The site on this bacterial HPt domain-containing protein poses a problem of mixed chemistry. Its helices expose leucine, isoleucine and phenylalanine side chains, interspersed with charged groups, amides and a histidine. A binder has to cover the greasy surface without stripping water from polar groups that it then leaves unpaired. The binder here is a nanobody (VHH).

Target sequence: MQIDRARALQELGISEKLFNELLEIFIEQTESALKIFEETVYNKDYEEIRKNAHFIKGSAGNLRIDGIQGMAKEIERGAIEQQDIIVIKNNIGKLRVFFEEVKKEVSDG

Starting nanobody: QVQLQESGGGLVQAGGSLRLSCAASGNDFSSLIMGWYRQAPGKEREFVAAIFRLGNARYADSVKGRFTISRDNAKNTVYLQMNSLKPEDTAVYYCASLGGQYWGQGTQVTVSS

Predicted starting complex, target first:
């Protein structure tokens, strides 16, 4: 489970209705960001990978989606350190899996 | 680390307008979901508005249609335009990252009847 609603609502201090609206925006923005990884990984554009990962990290952290925040942080670190692109690509794959779980949890709840 | 400083509060008559500003210093501002909260005397702090990096905004029901949140990422600043103010809007207004990871010190808004 990627979203701990009870914890998130408590820490954010907002209604469940508003939290759901914020999750919808998060999904739209993260879907777009994940598509950016396809081109930037192909081109080995580490700076753009870093910026993109940083965006996802901030958004997920604000909404208390720890799994996505953590994987985005790892991708950001890898881009800064210019890790082997295969390692970065593998971590992006893990991020996509977590993101698909988030989308399912939002659609089911 | 991000440090936040609110400004623009003051005394205003009911029906009037104020614009609050929140200056941010430090890294990571552009990646944050920024927001405004408010706290009236004797009440819990409540959510007012949030804005994502790309400008998508959400509002508490009590302020929809009257308040507008905006951001200027080049200036590291978040704004809250408050129109049609009511005495019930009287509170200390806080700029924060959504969920309170970073908080400003607050600015007083007082709406007289």
């Amino acid at each position: 489970m990627q979203i701990d609603r009870a914890r998130a609502l408590q820490e954010l201090g907002i209604s469940e209705k508003l939290f759901n609206e914020l999750l919808e925006i998060f999904i739209e923005q993260t879907e777009s960001a994940l598509k950016i990884f396809e081109e930037t990984v192909y081109n080995k554009d580490y700076e753009e990978i870093r910026k993109n990962a940083h965006f996802i990290k901030g958004s997920a952290g604000n909404l208390r989606i720890d799994g996505i925040q953590g994987m985005a942080k790892e991708i950001e670190r890898g881009a800064i350190e210019q890790q082997d692109i295969i390692v970065i690509k593998n971590n992006i794959g893990k991020l996509r899996v977590f993101f698909e779980e988030v989308k399912k949890e939002v659609s089911d709840g | 680390q991000v440090q936040l400083q609110e400004s623009g509060g003051g005394l205003v008559q009911a029906g009037g307008s104020l614009r609050l500003s929140c200056a941010a210093s430090g890294n990571d501002f552009s990646s944050l979901i920024m927001g405004w909260y408010r706290q009236a005397p004797g009440k819990e702090r409540e959510f007012v508005a949030a804005i994502f990096r790309l400008g998508n905004a959400r509002y508490a029901d009590s302020v929809k249609g009257r308040f507008t949140i905006s951001r200027d990422n080049a200036k590291n600043t978040v704004y809250l335009q408050m129109n049609s103010l009511k005495p019930e809007d009287t509170a200390v207004y806080y700029c924060a990252s959504l969920g309170g990871q970073y908080w400003g010190q607050g600015t007083q808004v007082t709406v007289s009847s």

Every structure and every effect on binding described here is a computational prediction, not a measurement. Residues are numbered sequentially along each chain, not by an antibody scheme. All mutations are in the nanobody, and each round is built on and compared with the best design so far.

## Round 1: S31→L and I33→L

With S31→L and I33→L in CDR1, the nanobody is predicted to bind more weakly than the starting design. Originally, S31 rests against target H54 and hydrogen-bonds to it, while I33 lies against target N62 and L63 and makes a backbone hydrogen bond to N62.

The variant has no reliable placement, so its contacts cannot be read. Losing the serine hydroxyl or moving the isoleucine's branch point could each disturb the fit, but this pair does not separate them. Neither mutation is kept.

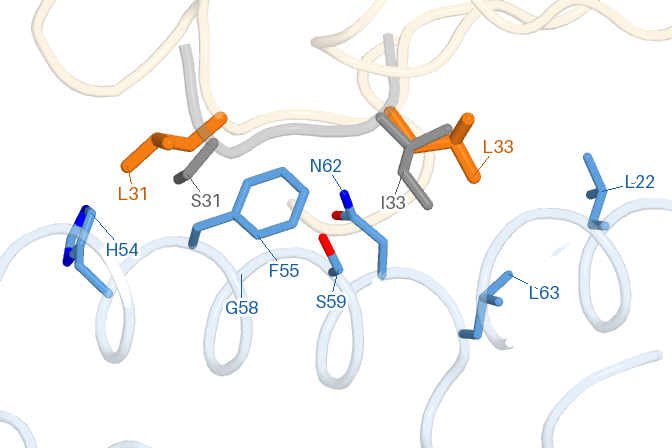
S31→L and I33→L near target H54, N62 and L63, with old side chains in gray, new ones in orange and target residues in blue. These views use one predicted model apiece and draw its polar contacts as dashes; the text follows the consensus of the predictions, so the two can differ.

## Round 2: D28→E

D28→E lengthens an acidic CDR1 side chain by one methylene, and the modelled interaction gets stronger. The aspartate hydrogen-bonds to target H54, whereas the glutamate only grazes it, so the contacts do not explain the gain. E28 is carried forward.

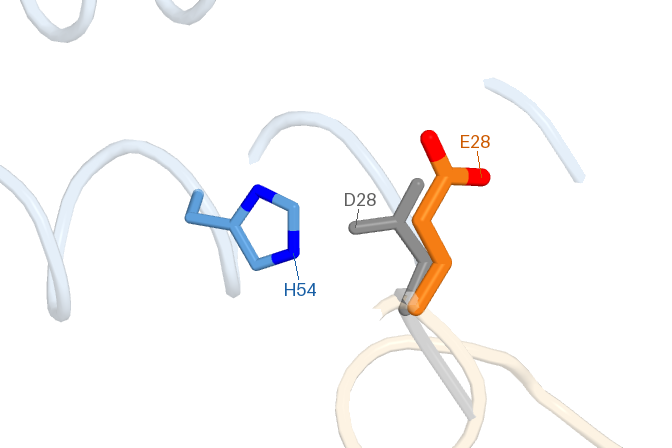
D28→E beside target H54.

## Round 3: R53→W

The CDR2 mutation R53→W underperforms the best design so far in silico. Arginine lies against target F55. Tryptophan keeps that contact and also reaches target Q29 and S59, so touching more of the target is not enough. A rigid indole may suit this partly polar spot less well than a flexible, charged chain. R53 stays.

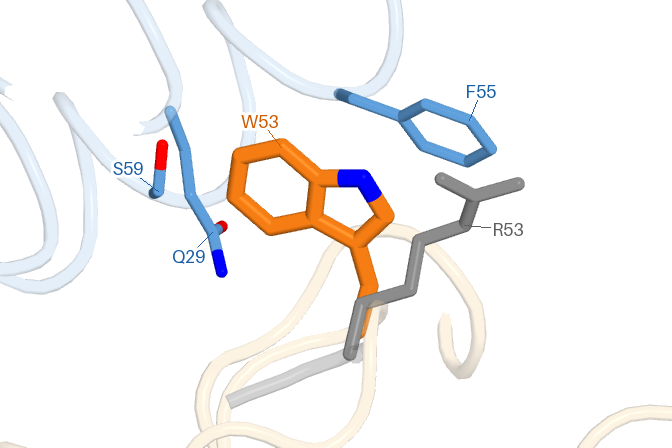
R53→W with target Q29, F55 and S59.

## Round 4: R58→K

R58→K keeps the positive charge at this CDR2 position, and predicted binding weakens. Arginine does two jobs here: it stretches across target L18, E21, L22 and I25, and it forms a salt bridge with E21. Lysine retains only the contact with I25. Charge alone seems insufficient, perhaps because lysine lacks the reach and flat face of the guanidinium group. The mutation is dropped.

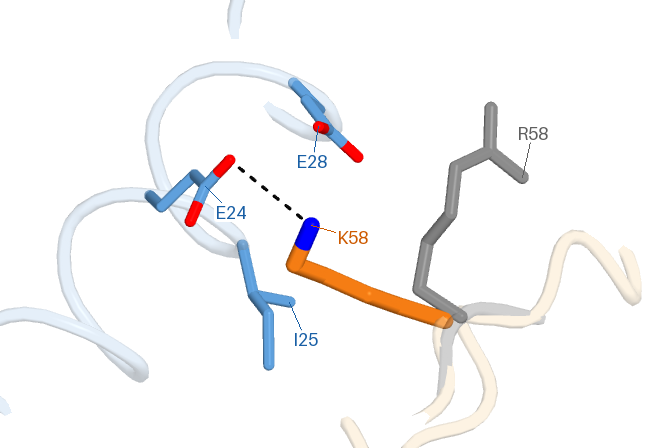
R58→K near target E24, I25 and E28, with the old binder laid onto the new pose.

## Round 5: R58→Q

With R58→Q at the same position, the modelled interaction gets weaker. Glutamine preserves the packing against target L18, E21, L22 and I25, but its neutral amide cannot form the salt bridge. Taken with the lysine result, this suggests that the position needs both surface coverage and a charge that actually meets target E21. R58 remains.

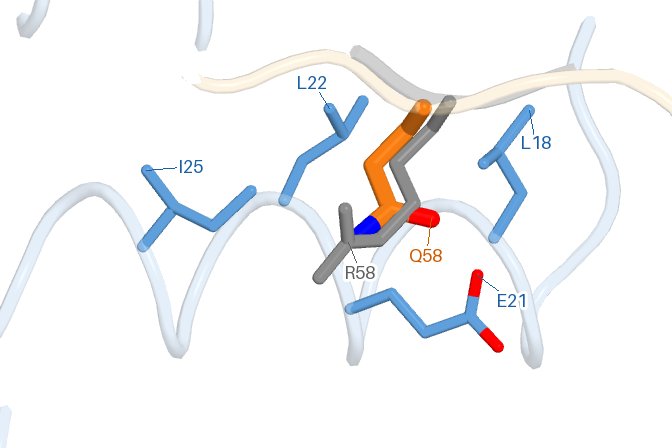
R58→Q against target L18, E21, L22 and I25.

## Round 6: L32→Y

L32→Y in CDR1 leaves predicted binding about the same. Leucine only brushes target G58 and N62. The larger tyrosine settles against N62, and binder E28 now rests on target H54. These closer contacts bring no clear advantage, and the mutation is not adopted.

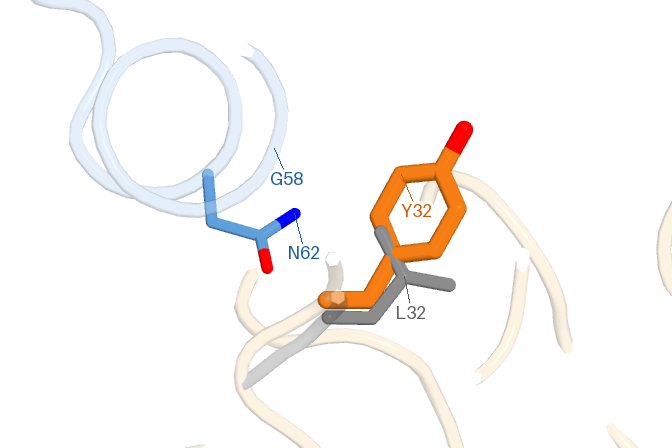
L32→Y beside target G58 and N62.

## Round 7: Q101→K

Q101→K adds a positive charge to CDR3, and the variant performs on a par with the best design so far in silico. Neither glutamine nor lysine makes a lasting contact with the target, so the new charge probably has no partner to attract or repel. Q101 stays.

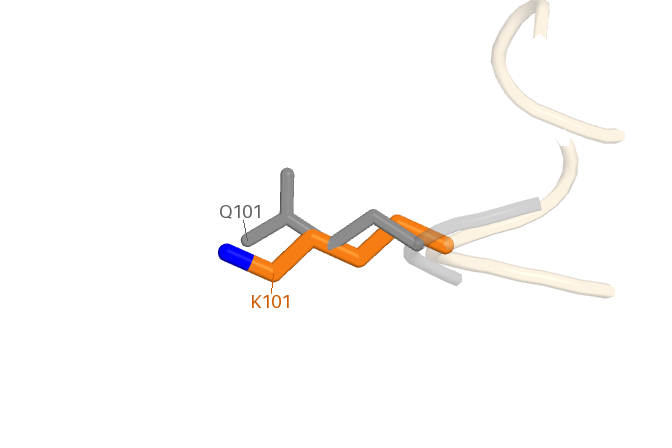
Q101→K, with no target residue near enough to draw.

## Round 8: I33→V and R53→K

Combining I33→V in CDR1 with R53→K in CDR2 gives a nanobody predicted to bind more weakly. In the best design so far, I33 touches target S59, N62 and L63. Valine, one carbon smaller, loses L63 but keeps the rest, including the backbone hydrogen bond to N62. Lysine lies against target F55 as arginine does.

The missing hydrophobic contact is a plausible cause, though a cost from the lysine cannot be excluded. Both mutations are discarded.

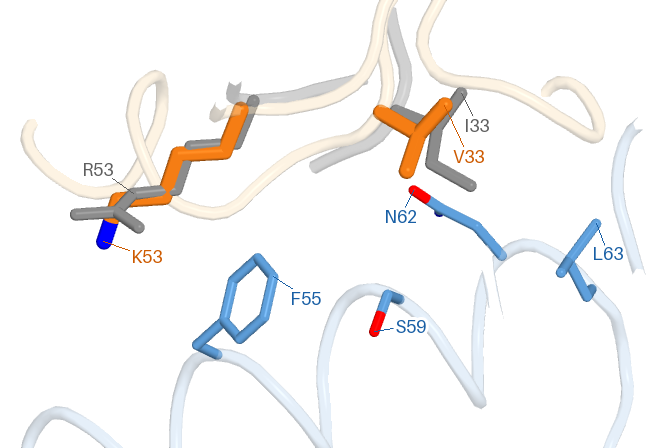
I33→V and R53→K with target F55, S59, N62 and L63.

## Round 9: L98→W

After L98→W in CDR3, the modelled interaction is far weaker. Leucine fits against target L12 and N62, and its backbone hydrogen-bonds to N62. With tryptophan, the prediction no longer settles on a dependable complex. The indole is probably too bulky for a place where the main chain must also come close to the target. L98 is retained.

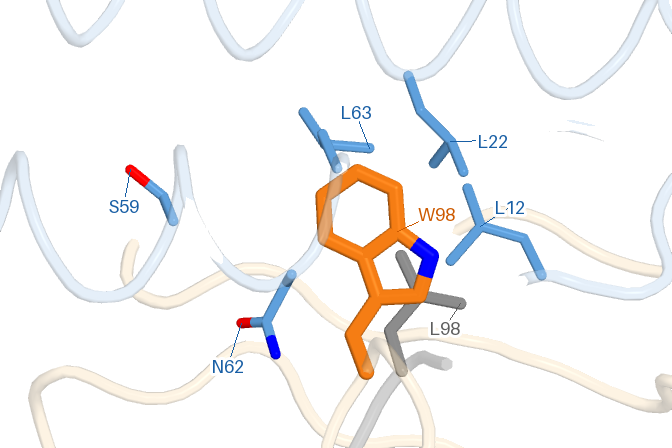
L98→W near target L12, N62 and L63, with the variant laid onto the earlier design's pose.

## Round 10: F52→A and R58→A

F52→A and R58→A cut two CDR2 side chains back to methyl groups, and the variant underperforms by a wide margin in silico. F52 normally covers target L22, I25, F26 and Q29. R58 covers the adjoining surface and pairs with target E21.

The alanine variant cannot be placed with confidence. The two large side chains likely act together as a lid over the hydrophobic patch around target L22 and I25, although the share due to F52 is not isolated. Both original residues stay.

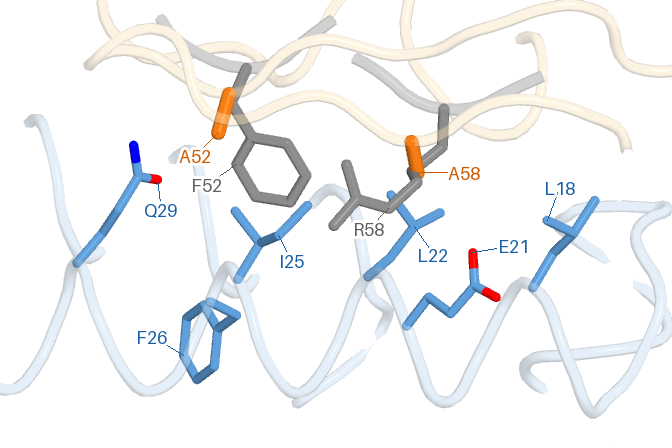
F52→A and R58→A facing target L18, E21, L22, I25, F26 and Q29.

## Round 11: G99→F

The CDR3 variant G99→F is predicted to bind much more weakly. Glycine hydrogen-bonds through its backbone to R64, in a target loop, while the phenylalanine variant yields no trustworthy arrangement. There may be no room for a side chain here, or CDR3 may need backbone angles that glycine adopts most easily. G99 is kept.

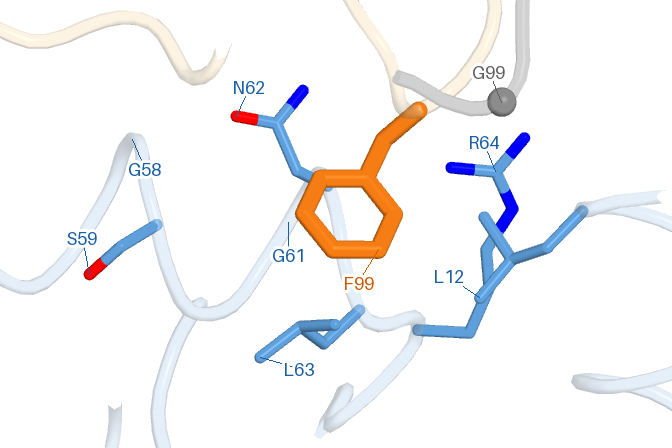
G99→F near target L12, N62 and R64, with the variant laid onto the earlier design's pose.

## Round 12: I33→T

I33→T puts a hydroxyl into this CDR1 position, and the modelled interaction weakens. Isoleucine's contacts with target S59, N62 and L63 disappear, along with its backbone hydrogen bond. The nanobody sits differently, with threonine hydrogen-bonding to target Q29 instead. Threonine is branched like isoleucine but smaller and more polar, which suggests that nonpolar bulk helps hold the original arrangement. I33 stays.

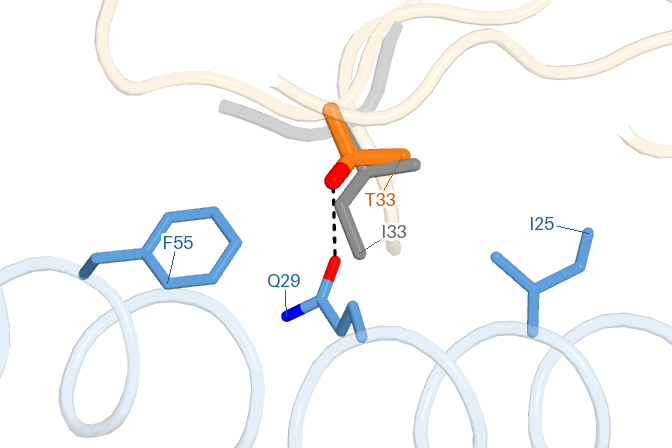
I33→T near target I25, Q29 and F55, with the old binder laid onto the new pose.

## Round 13: S30→D and L32→Y

With S30→D and L32→Y together in CDR1, the nanobody is predicted to bind more tightly. S30 has no persistent contact, and the aspartate only skims target F55. Tyrosine rests on target G58, which leucine merely brushes. Nearby, binder E28 gains a salt bridge with target R50 and both packs against and hydrogen-bonds to target H54.

L32→Y alone makes little difference on the same background in round 6, so the gain points to D30, by itself or together with the tyrosine. Its effect may be indirect, through the way the loop presents E28. Both mutations join the best design so far.

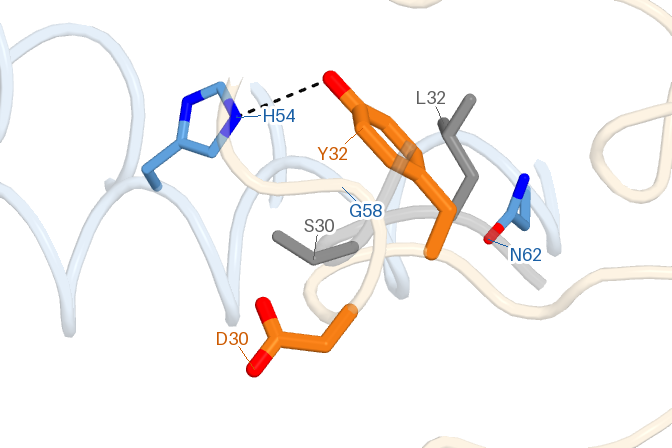
S30→D and L32→Y with target H54, G58 and N62.

## Round 14: G100→S

G100→S in CDR3 outperforms the best design so far in silico. Neither residue holds a steady contact with the target, and the differences appear in CDR1. Binder S31 gains a backbone-to-backbone hydrogen bond with target S59. Binder E28 loses its salt bridge to target R50 and its hydrogen bond to target H54, but is also no longer close to the like charge of target E76.

Serine may restrict CDR3 and subtly change how the nanobody sits, though this mix of gains and losses leaves the cause uncertain. S100 is carried forward.

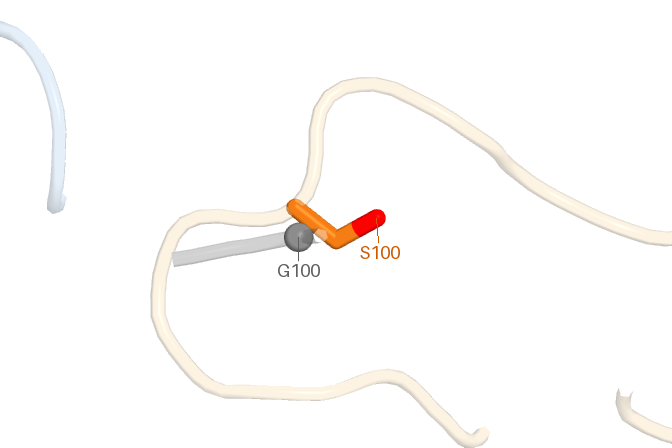
G100→S, with no target residue within drawing range.

## Round 15: S31→L and R53→Y

Pairing S31→L in CDR1 with R53→Y in CDR2 makes the modelled interaction much weaker. Leucine still touches target H54, but serine's backbone hydrogen bond to target S59 is gone. Tyrosine takes over arginine's contact with target F55, and binder framework residue Y37 gains a hydrogen bond to the backbone of target L12.

Leucine may hold the CDR1 backbone away from the helix, and an aromatic residue at binder position 53 may carry a cost, as in round 3. The two effects cannot be separated here, and neither mutation is kept.

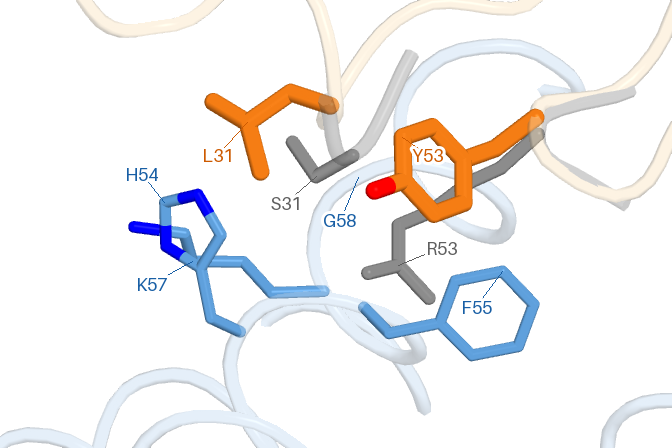
S31→L and R53→Y with target H54, F55, K57 and G58.

## Round 16: G99→S

G99→S adds a small polar side chain to CDR3, and predicted binding falls sharply. The backbone hydrogen bond moves from target R64 to target N62, and the nanobody shifts. Binder Y32 picks up target H54, F55 and S59, but binder S31 loses its hold on H54 and S59, and binder I33 also leaves S59.

Since serine and phenylalanine are both so costly, the position probably depends on glycine's minimal size or backbone freedom. G99 remains.

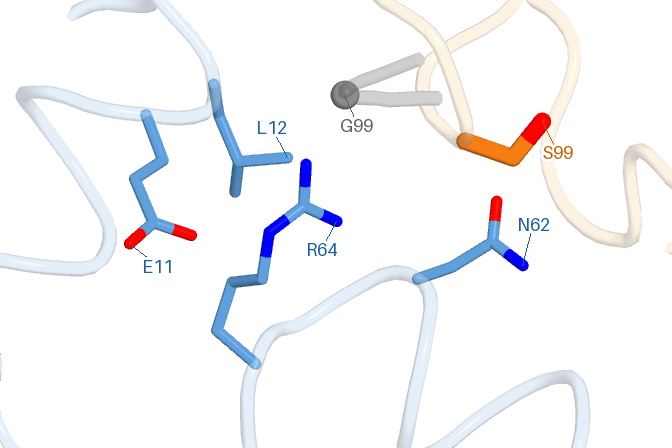
G99→S with target E11, L12, N62 and R64.

## Round 17: Q101→K

Q101→K, now next to S100 in CDR3, leaves the modelled interaction essentially unchanged. As in round 7, neither side chain engages the target consistently, so the altered neighbour appears to create no use for the charge. The best design so far keeps Q101.

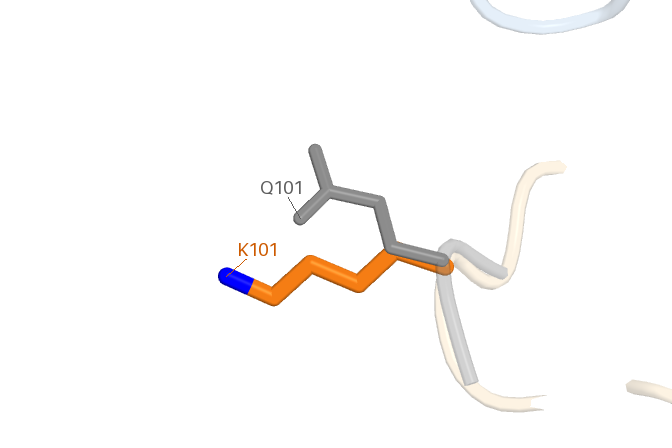
Q101→K, with no target residue close enough to show.

## Round 18: Y32→D

Y32→D swaps a CDR1 aromatic ring for a short acid, and the variant is predicted to bind about as tightly. Tyrosine lies on target G58. Aspartate instead hydrogen-bonds to target Q29, touches target F55 and S59, and makes a backbone hydrogen bond to target N62. Meanwhile, binder S31 loses its backbone bond to S59.

The new contacts may be offset by that loss and by the cost of removing water from a carboxylate. Y32 stays, although the position appears tolerant.

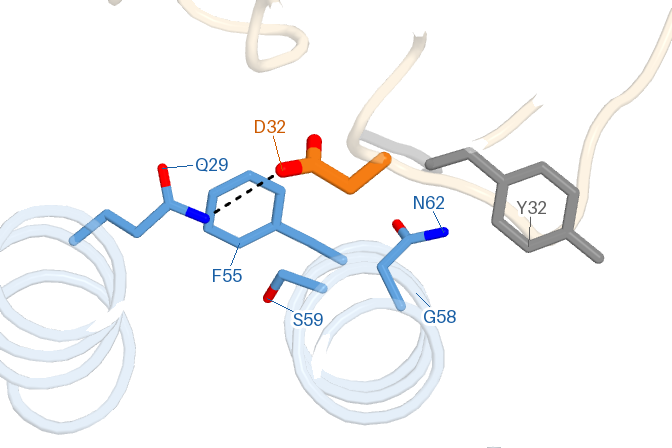
Y32→D among target Q29, F55, G58, S59 and N62.

## Round 19: I33→N

The CDR1 mutation I33→N underperforms heavily in silico. Isoleucine packs against target S59, N62 and L63 while its backbone bonds to N62, and the asparagine variant has no well-defined binding position. As with threonine, a polar group seems a poor substitute for hydrocarbon beside target L63. The mutation is dropped.

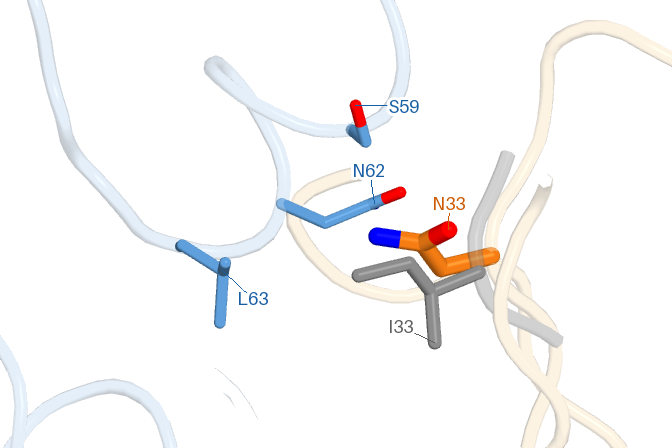
I33→N near target S59, N62 and L63, with the variant laid onto the earlier design's pose.

## The resulting design

The best design overall comes from round 14 and carries D28→E, S30→D, L32→Y and G100→S. It is predicted to bind far more tightly than the starting nanobody, and its interface is modelled with confidence.

Final nanobody: QVQLQESGGGLVQAGGSLRLSCAASGNEFDSYIMGWYRQAPGKEREFVAAIFRLGNARYADSVKGRFTISRDNAKNTVYLQMNSLKPEDTAVYYCASLGSQYWGQGTQVTVSS

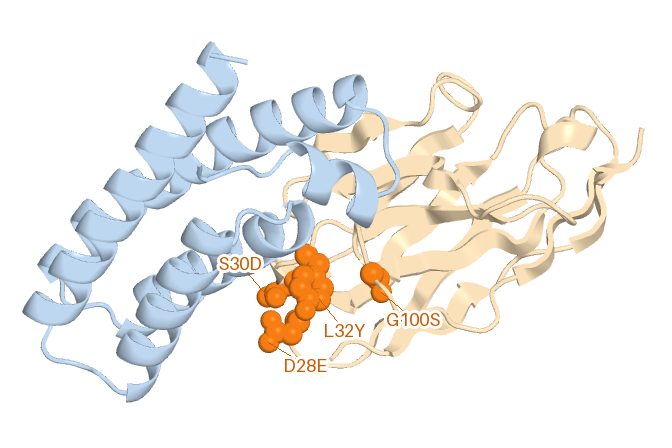
The whole final complex, with the target in pale blue, the binder in pale orange and side chains that differ from the start as orange spheres.

## What this target wants from a binder

On the target's hydrophobic patch around L22 and I25, the predictions favor broad coverage by binder F52 and R58, flanked by binder F47 and N56. Arginine at 58 supplies both packing and a salt bridge to target E21, a combination that neither lysine nor glutamine reproduces. Against target F55, arginine at binder position 53 is preferred to tryptophan, while lysine and tyrosine are tested only in pairs that underperform in silico.

Around target N62, L63 and R64, the predictions favor medium-sized aliphatic side chains and a close backbone approach: isoleucine at binder position 33, leucine at 98 and glycine at 99. Serine at binder position 31 fits against target H54 and S59, though the evidence against leucine there also comes only from paired mutations.

The predicted gains come from the margins of this core, with acidic residues at binder positions 28 and 30 and serine at 100, while 32 and 101 tolerate the substitutions tried. The changes the predictions disfavor are polar residues at 33, tryptophan's bulk at 98, a side chain at 99, and trimming 52 and 58 together.